# A nanobody on the helix and strand face of a Flavobacteriales ATPase

The target is an ATPase from Flavobacteriales, and the chain shown may be only one domain of it. The binder is a nanobody. Its site on the target poses a mixed chemical problem. On one side is a helix with charges of both signs close together: E135, K136, E137 and K140, with the small polar T139 among them. On the other is a strand, F145, F146 and I147, which offers greasy side chains and a backbone that can hydrogen-bond. A loop from L141 to P144 joins the two, and F97, S100 and K163 lie at the margins. A binder here has to answer charge with charge on the helix, yet fit closely against the strand.

None of what follows has been measured: the structures and the effects of the mutations are all computed predictions. Residues are numbered sequentially along each chain shown, so the nanobody numbers do not follow an antibody scheme.

Target sequence: MVKFIITGPESSGKTTLAKKLSEIYNICLVEEYARKYLNENENKYGFNDLLKIAYKQYENEKNCKQFCICDTDLITIKIWSNYKYSKCNSWIEEKIFKQSHEKRIYLLCKPDIKWEYDPQRENKKNRNEIFDIYEKEITKLNYPFFIIDGEKRLSKAQKIIKKFFK

Starting nanobody, the first parent sequence: QVQLVESGGGLVQAGGSLRLSCAASGSISNIRASGWYRQAPGKQRELVATIFKSGDTDYADSVKGRFTISRDNAKNTVYLQMNSLKPEDTAVYYCRHIKIVDGLSYHYWGQGTQVTVSS

Predicted starting complex, target first:
Amino acid sequence: MVKFIITGPESSGKTTLAKKLSEIYNICLVEEYARKYLNENENKYGFNDLLKIAYKQYENEKNCKQFCICDTDLITIKIWSNYKYSKCNSWIEEKIFKQSHEKRIYLLCKPDIKWEYDPQRENKKNRNEIFDIYEKEITKLNYPFFIIDGEKRLSKAQKIIKKFFK
Amino acid sequence: QVQLVESGGGLVQAGGSLRLSCAASGSISNIRASGWYRQAPGKQRELVATIFKSGDTDYADSVKGRFTISRDNAKNTVYLQMNSLKPEDTAVYYCRHIKIVDGLSYHYWGQGTQVTVSS
């Protein structure tokens, strides 16, 4: 099993990229469960909801057989938990540690998509700060990772994924 | 081509100190992060400490306040000062350097040095 983890801050284009890669290569897609969970709960959540999201995200990875495109994973939830609550449930950290034996390849999306004036958009500085947290967390793990930036994100990601197909 | 060589391990009594060094046998440029990992018998290799190119550091909770990671950029050498050692710190300690080229990470590991802390 090879898992391509598409990750990064909000508004980094990760979900669009994950869906396109899944369609192009006919690879099983694990969607970001947090998006569905929050939409169903009117974006209201507390610390314990992050564990519920983590359980489902972790279990959904088991639905794929040979190759998997994952729109985020447990690392996103760990970063989210620590950023908002300054703590993370030990179950999440234990499962991340146990996943270290899996063949996981991280495509880390940089939030360098041009900012457009939209009063609903989050602070641009926050996205860069969160990207640095992602890079540090992924760097501490022993996984191959690739930074996806610039305008040709899809073609860059395709070049990476093709290395793992014969 | 490039080998990382750890030194400074050995046998020490509980409460004692050791200083680990990790030197490269060849040229490594553009190091993004360096770190120390350890593996006790029957356990998975775990992170001990990381130092990033920025100078930022991160430590495992079990070693915070006792261990200090540092580096000498001119020598491409990373150090781990280990104070107040406990028998639970007994493990093989591995050095790692990471560089990023064209967005891809390259990982270099040492062969490890034994640290044994007696009670």
């Amino acid at each position: 099993m090879v898992k391509f983890i598409i990750t990064g801050p909000e508004s980094s284009g990760k979900t669009t990229l994950a869906k396109k890669l899944s369609e192009i290569y006919n690879i099983c897609l694990v969607e970001e469960y947090a998006r569905k969970y929050l939409n169903e709960n009117e974006n209201k959540y507390g610390f314990n909801d992050l564990l519920k999201i983590a359980y489902k995200q972790y279990e959904n990875e088991k639905n794929c057989k040979q190759f998997c495109i994952c729109d985020t994973d447990l690392i996103t939830i760990k970063i989210w938990s620590n950023y908002k609550y300054s703590k993370c449930n030990s179950w999440i950290e234990e499962k991340i540690f146990k996943q270290s034996h899996e063949k996981r390849i991280y495509l880390l999306c940089k939030p360098d998509i041009k900012w457009e004036y939209d009063p609903q958009r989050e602070n641009k500085k926050n996205r860069n700060e969160i990207f640095d947290i992602y890079e540090k967390e992924i760097t501490k793990l022993n996984y191959p990772f690739f930074i996806i930036d610039g305008e040709k994100r899809l073609s860059k990601a395709q070049k990476i994924i093709k290395k793992f197909f014969k | 081509q490039v080998q990382l060589v750890e030194s400074g391990g050995g046998l020490v009594q509980a409460g004692g100190s050791l200083r680990l060094s990790c030197a490269a046998s060849g040229s490594i440029s553009n190091i993004r992060a360096s770190g120390w990992y350890r593996q006790a018998p029957g356990k998975q290799r775990e992170l001990v400490a990381t130092i990033f190119k920025s100078g930022d550091t991160d430590y495992a909770d079990s070693v915070k306040g006792r261990f200090t990671i540092s580096r000498d950029n001119a020598k491409n050498t990373v150090y781990l000062q280990m104070n107040s050692l406990k028998p639970e710190d007994t493990a093989v300690y591995y050095c790692r350097h990471i560089k990023i080229v064209d967005g891809l990470s390259y990982h270099y590991w040492g062969q490890g040095t034994q640290v044994t802390v007696s009670s």

## CDR1 and CDR2 over the helix

The first mutant combines R32->N in CDR1 with D58->G in CDR2. In the parent sequence, binder R32 forms a salt bridge with target E135, while D58 packs against K140 and forms a salt bridge with it. The modelled interaction gets weaker, and the parent sequence stays. Neither new residue has a placement that the model is sure of. A likely reason is lost charge pairing, since neither asparagine nor glycine carries a charge, but the pair does not show which loss matters more.

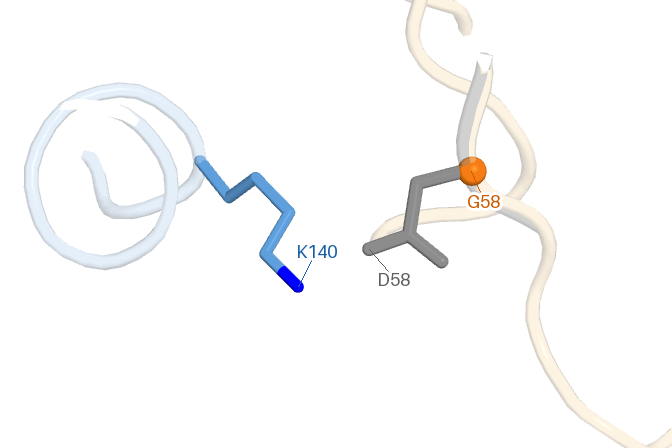
The D58->G mutation beside target K140, with the variant laid onto the earlier design's pose; the old side chain is gray, the new residue orange and the target blue. Only one of the repeated predictions is pictured each time, with dashes for its possible hydrogen bonds; the text goes by what most predictions agree on, which may be fewer bonds.

F52->W changes one aromatic residue of CDR2 into a larger one. F52 lies against K136 and T139 of the target helix. Predicted affinity is lower for this mutant, so F52 is kept. The model does not settle on a position for W52, and no contact explains the loss. The extra bulk of tryptophan may be hard to fit here.

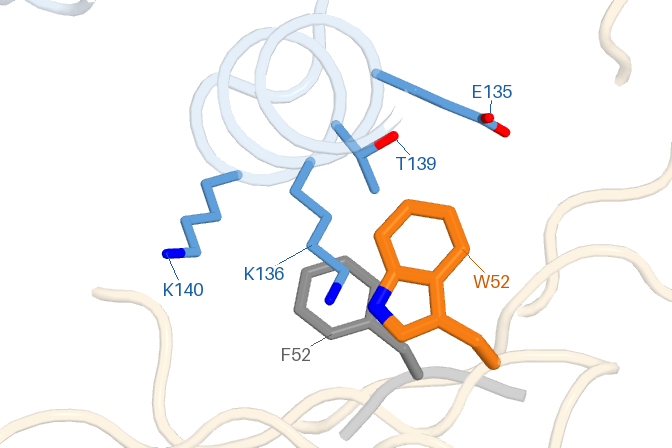
The F52->W mutation near target residues E135, K136, T139 and K140.

## CDR3 along the strand

G103->L puts a bulky greasy side chain where the parent sequence has none. Binder G103 makes a backbone-to-backbone hydrogen bond with I147 on the target strand. The mutation is predicted to weaken binding, and the parent sequence is unchanged. L103 has no reliable modelled contacts. Glycine is the smallest residue, so the likeliest problem is a lack of room for a side chain beside the strand.

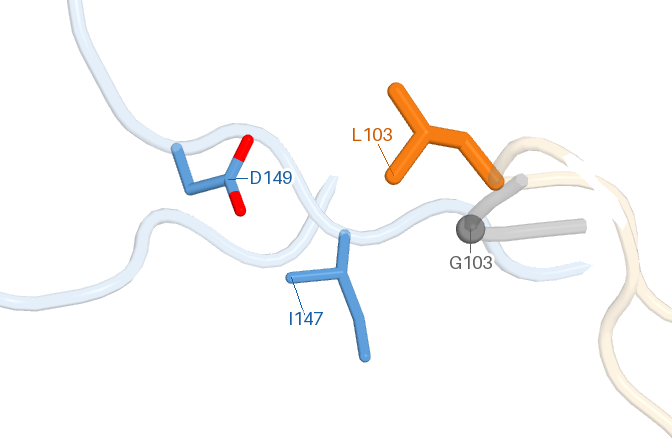
The G103->L mutation near target residues I147 and D149.

The next mutant keeps attention on the same glycine, with I98->P + G103->D. I98 packs on target T139, and G103 again supplies its backbone bond to I147. This pair also makes the modelled interaction weaker, and it is not carried forward. The model is unsure where either new residue sits. Proline restricts the backbone and aspartate adds both size and charge, so either could disturb the loop; the result cannot be divided between them.

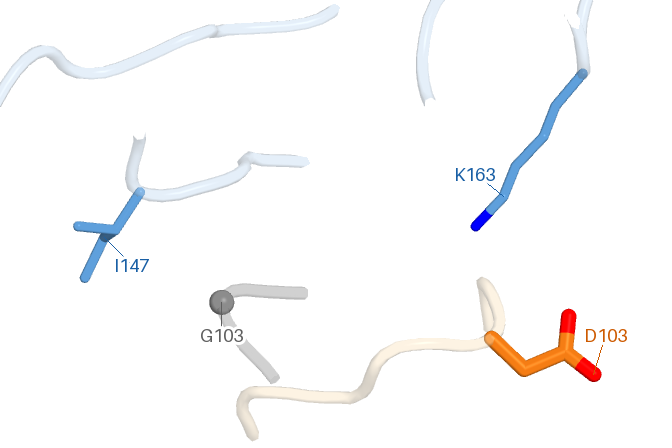
The G103->D mutation near target residues I147 and K163, with the variant laid onto the earlier design's pose.

F52->Q + S105->F works on both sides of the site at once. F52 covers K136 and T139, while S105 is tied to F145 in three ways: a backbone-to-backbone hydrogen bond, a hydrogen bond from its side chain to the F145 backbone, and packing. Predicted affinity falls, and the parent sequence remains in place. Neither replacement is positioned with confidence. Phenylalanine cannot form the side-chain hydrogen bond that serine makes, which may contribute, though the change at F52 is an equally open suspect.

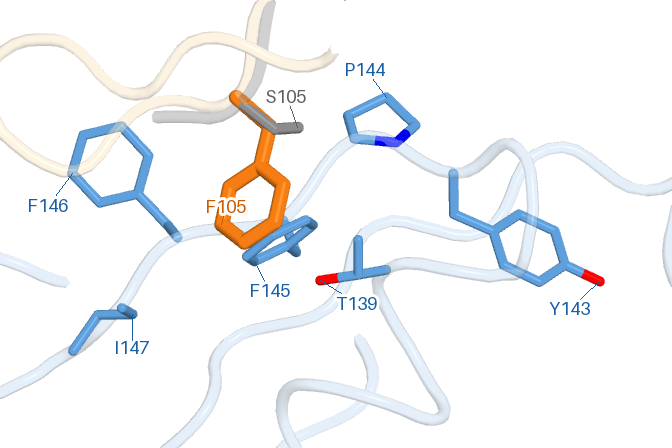
The S105->F mutation near target residues T139, Y143, P144, F145, F146 and I147, with the variant laid onto the earlier design's pose.

In R32->M + S105->L, two greasy side chains replace a charged one and a small polar one. R32 pairs with E135, and S105 holds F145 through its backbone and its hydroxyl-bearing side chain. Again the modelled interaction gets weaker, and neither mutation is kept. The model offers no dependable contacts for M32 or L105. Both replacements give up polar bonding that the parent sequence has, which probably counts against the pair as a whole.

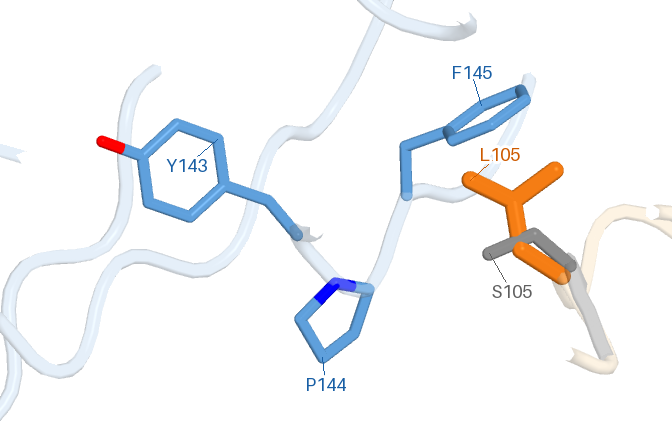
The S105->L mutation near target residues Y143, P144 and F145, with the variant laid onto the earlier design's pose.

R96->K + G103->V is a gentler-looking pair. The R96 side chain hydrogen-bonds to the target backbone at T139 and L141, and G103 bonds backbone to backbone with I147. This mutant too is predicted to weaken binding, and the parent sequence carries on. The positions of K96 and V103 are both uncertain. Lysine keeps the positive charge but has fewer hydrogen-bonding groups than arginine, and valine adds bulk; either could be at work.

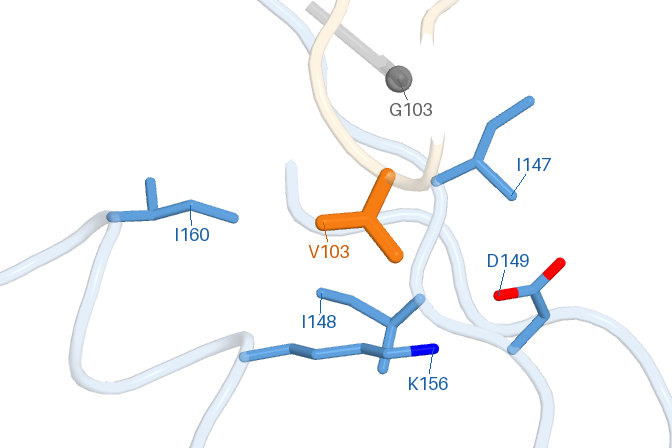
The G103->V mutation near target residues I147, I148, D149, K156 and I160.

## The CDR1 tip and the far end of CDR3

R32->Y + L104->E changes the character of both residues. R32 has its salt bridge with E135, and L104 packs on F146 of the target strand. The modelled interaction gets much stronger, and this mutant becomes the new parent sequence. Y32 now lies against E135 and T139. E104 keeps the packing on F146 and adds a salt bridge with K163, while the unmutated Q44 gains a hydrogen bond to the F97 backbone. The opposite charges of E104 and K163 offer a plausible reason, but the two mutations arrive together and their shares are unknown.

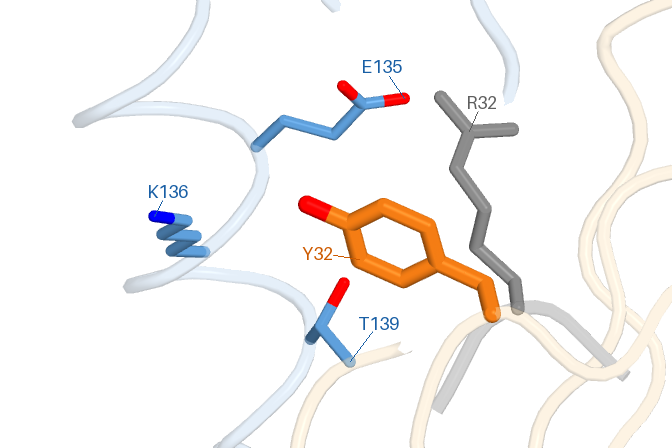
The R32->Y mutation near target residues E135, K136 and T139.

## CDR2 facing K136

S54->D is a single mutation in CDR2. S54 has only marginal contact with K136 of the target, a lysine that already has a salt bridge with binder D56. Predicted affinity is higher, by a clear margin though less dramatically than in the previous step, and D54 joins the parent sequence. The new aspartate forms a salt bridge of its own with K136. Placing a negative charge near this lysine is the probable source of the gain.

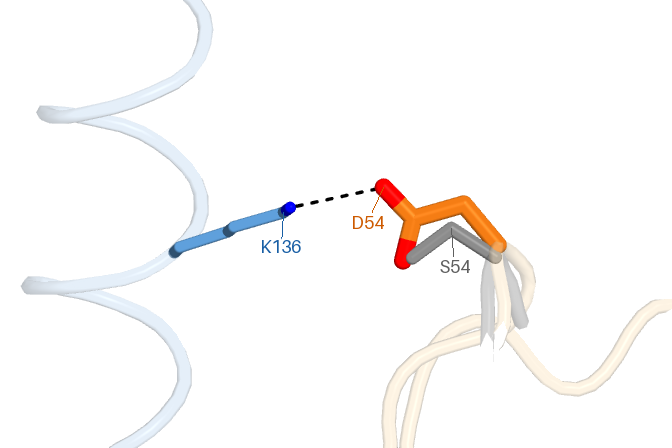
The S54->D mutation beside target K136.

## Testing the helix and strand contacts together

F52->L + S105->D returns to two earlier positions in the improved background. F52 now packs on K140 as well as K136 and T139, and S105 has the same three links to F145. The pair is predicted to weaken binding severely, so both original residues stay. No trustworthy contacts are modelled for L52 or D105. Leucine lacks the aromatic ring of phenylalanine, and aspartate brings a charge to a strand of greasy side chains; the drop may come from either or both.

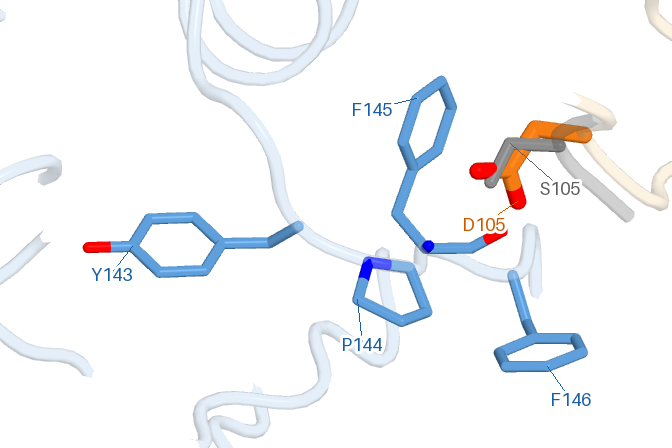
The S105->D mutation near target residues Y143, P144, F145 and F146, with the variant laid onto the earlier design's pose.

Y32->F + S105->A is subtler, since each mutation removes little more than a hydroxyl group. Y32 packs on E135 and T139; S105 bonds to and packs on F145. Even so, the modelled interaction becomes far weaker, and the parent sequence is retained. F32 still covers E135 and T139 and also reaches K136. A105 keeps its backbone bond and its packing but loses the side-chain hydrogen bond, and F52 no longer packs on T139. The missing hydrogen bond at 105 is a reasonable suspect, although the mutant does not isolate it.

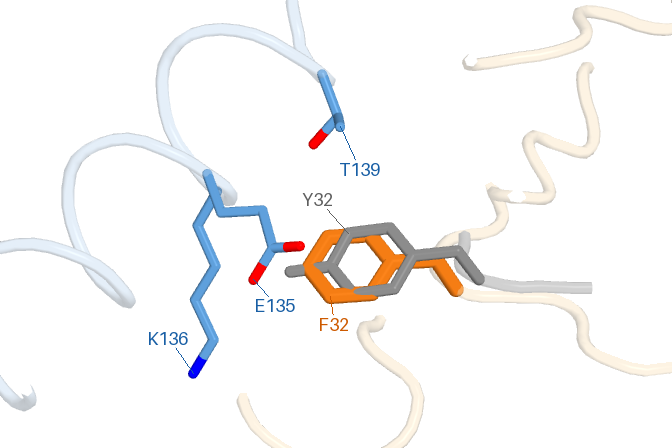
The Y32->F mutation near target residues E135, K136 and T139.

D58->W tests a residue with mixed surroundings. D58 packs on K140 and pairs with its charge, but it also sits close to E137, which is negative like itself. Predicted affinity drops sharply, and D58 remains. The modelled position of W58 is not reliable. Tryptophan removes the repulsion from E137 but cannot form a salt bridge with K140, and that second effect seems the more important.

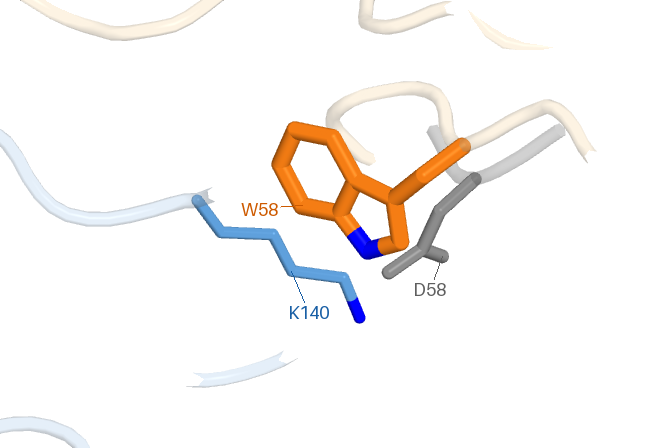
The D58->W mutation beside target K140.

S105->D + H107->N alters two neighbouring parts of CDR3. S105 is bound to F145, and the H107 side chain hydrogen-bonds to the backbone of Y143. This mutant is predicted to bind much more weakly, and it is set aside. Here the whole nanobody takes a different pose: D105 hydrogen-bonds to W91 and forms a salt bridge with K95, while N107 has no lasting contact with the target. The acid may favor a lysine elsewhere over the strand, but the double change leaves this open.

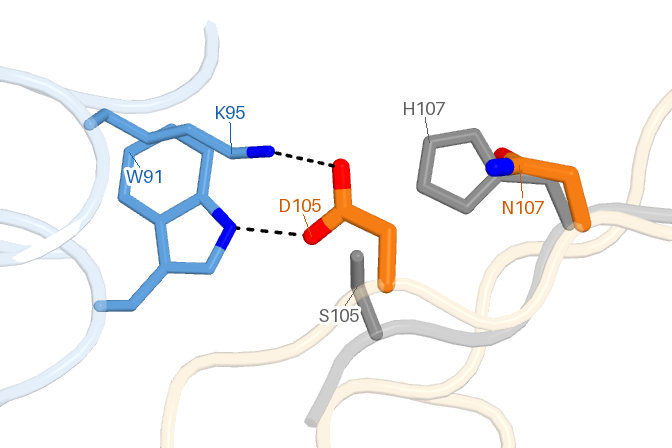
The S105->D and H107->N mutations near target residues W91 and K95, with the old binder laid onto the new pose.

I98->L exchanges one greasy side chain for another of the same size. I98 packs on T139. Predicted affinity is essentially unchanged, and the parent sequence keeps its isoleucine. L98 touches F145 as well as T139, and H107 picks up packing on N142. These added contacts bring no visible benefit; the similar size and greasiness of the two residues fit the level result.

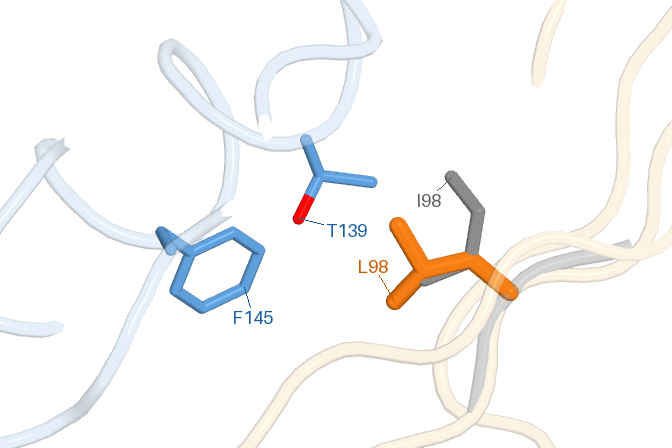
The I98->L mutation near target residues T139 and F145.

S105->F now appears alone, in the improved background. S105 still has its backbone bond, its side-chain hydrogen bond and its packing on F145. The modelled interaction is far weaker, and serine stays. F105 has no placement to rely on. With no second mutation to share the blame, the loss belongs to this position, probably because a large greasy ring replaces a small side chain that hydrogen-bonds.

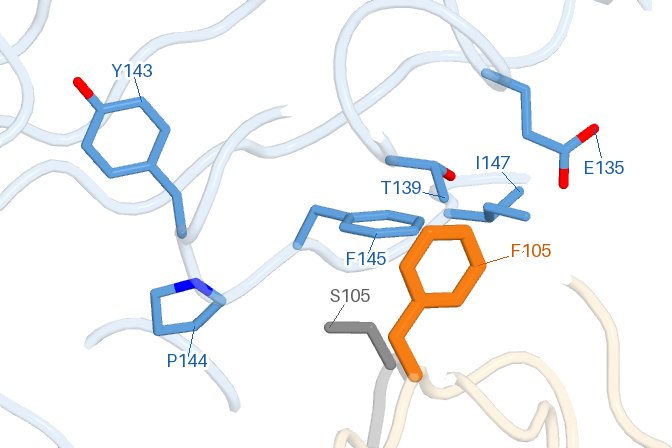
The S105->F mutation near target residues E135, T139, Y143, P144, F145 and I147, with the variant laid onto the earlier design's pose.

Y32->G removes the whole side chain at the CDR1 tip. Y32 packs on E135 and T139. The mutation is predicted to weaken binding greatly, and Y32 is kept. G32 has no steady contact with the target, and I100 loses its packing on E135, while T50 gains some on K140. The lost aromatic surface is the likely cause, and the new T50 contact does not make up for it.

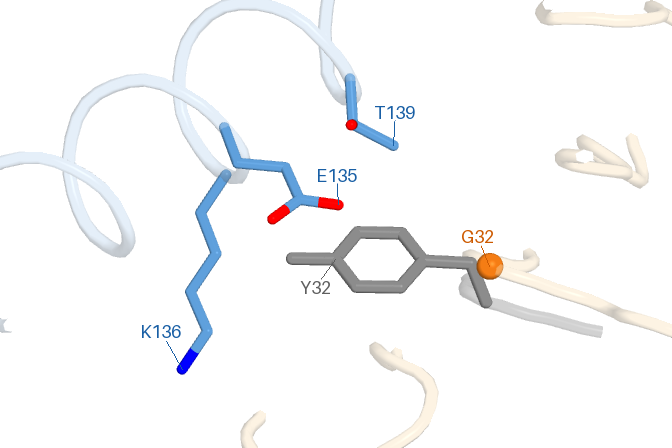
The Y32->G mutation near target residues E135, K136 and T139.

## The final nanobody

The best predicted design is the parent sequence that carries R32->Y, L104->E and S54->D. Its modelled interaction is much stronger than that of the starting nanobody, and its interface is modelled with confidence.

Final nanobody: QVQLVESGGGLVQAGGSLRLSCAASGSISNIYASGWYRQAPGKQRELVATIFKDGDTDYADSVKGRFTISRDNAKNTVYLQMNSLKPEDTAVYYCRHIKIVDGESYHYWGQGTQVTVSS

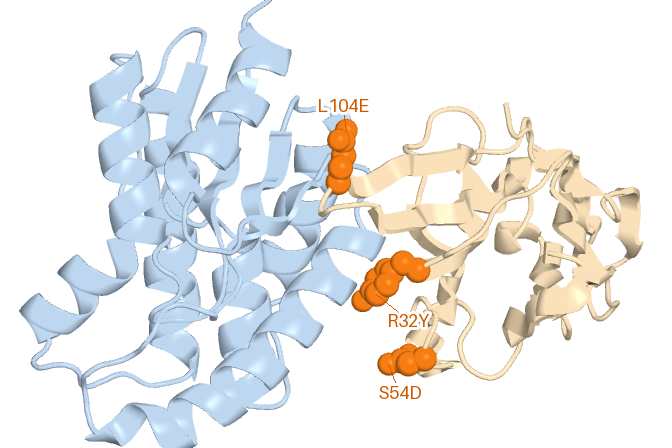
The whole final complex, with the target in pale blue, the binder in pale orange and the side chains that differ from the start shown as orange spheres.

## What this target wants from a binder

The predictions favor acids over the lysines of the helix. D54 gives the clearest case, because it improves the prediction on its own by pairing with K136, beside D56. D58 should stay acidic to hold K140, despite the nearby E137: tryptophan alone is very costly there, and glycine fares badly in a pair. E104 pairs with K163 at the other end of the site, but its benefit is known only together with Y32.

Position 32 favors an aromatic side chain that can lie on E135 and T139. Removing it is very costly in the final background. Whether tyrosine's hydroxyl matters is unsettled, since phenylalanine is tried only alongside S105->A. At position 52, phenylalanine is the safe choice: tryptophan alone is worse, and glutamine and leucine appear only in losing pairs.

Against the strand, the predictions favor small residues. G103 is best left as glycine; leucine alone weakens the prediction, and the pairs with aspartate or valine agree without proving it. S105 suits F145 because it is small and can hydrogen-bond. Phenylalanine alone is strongly disfavored, and every pair that changes this serine also loses. Position 98 is more tolerant, accepting isoleucine or leucine, while proline is doubtful.

R96 and H107 both reach the target's loop backbone and are sensible to keep, though neither is tested alone. What to avoid, then, is bulk at 103 and 105, loss of the acid at 58, and an empty space at 32.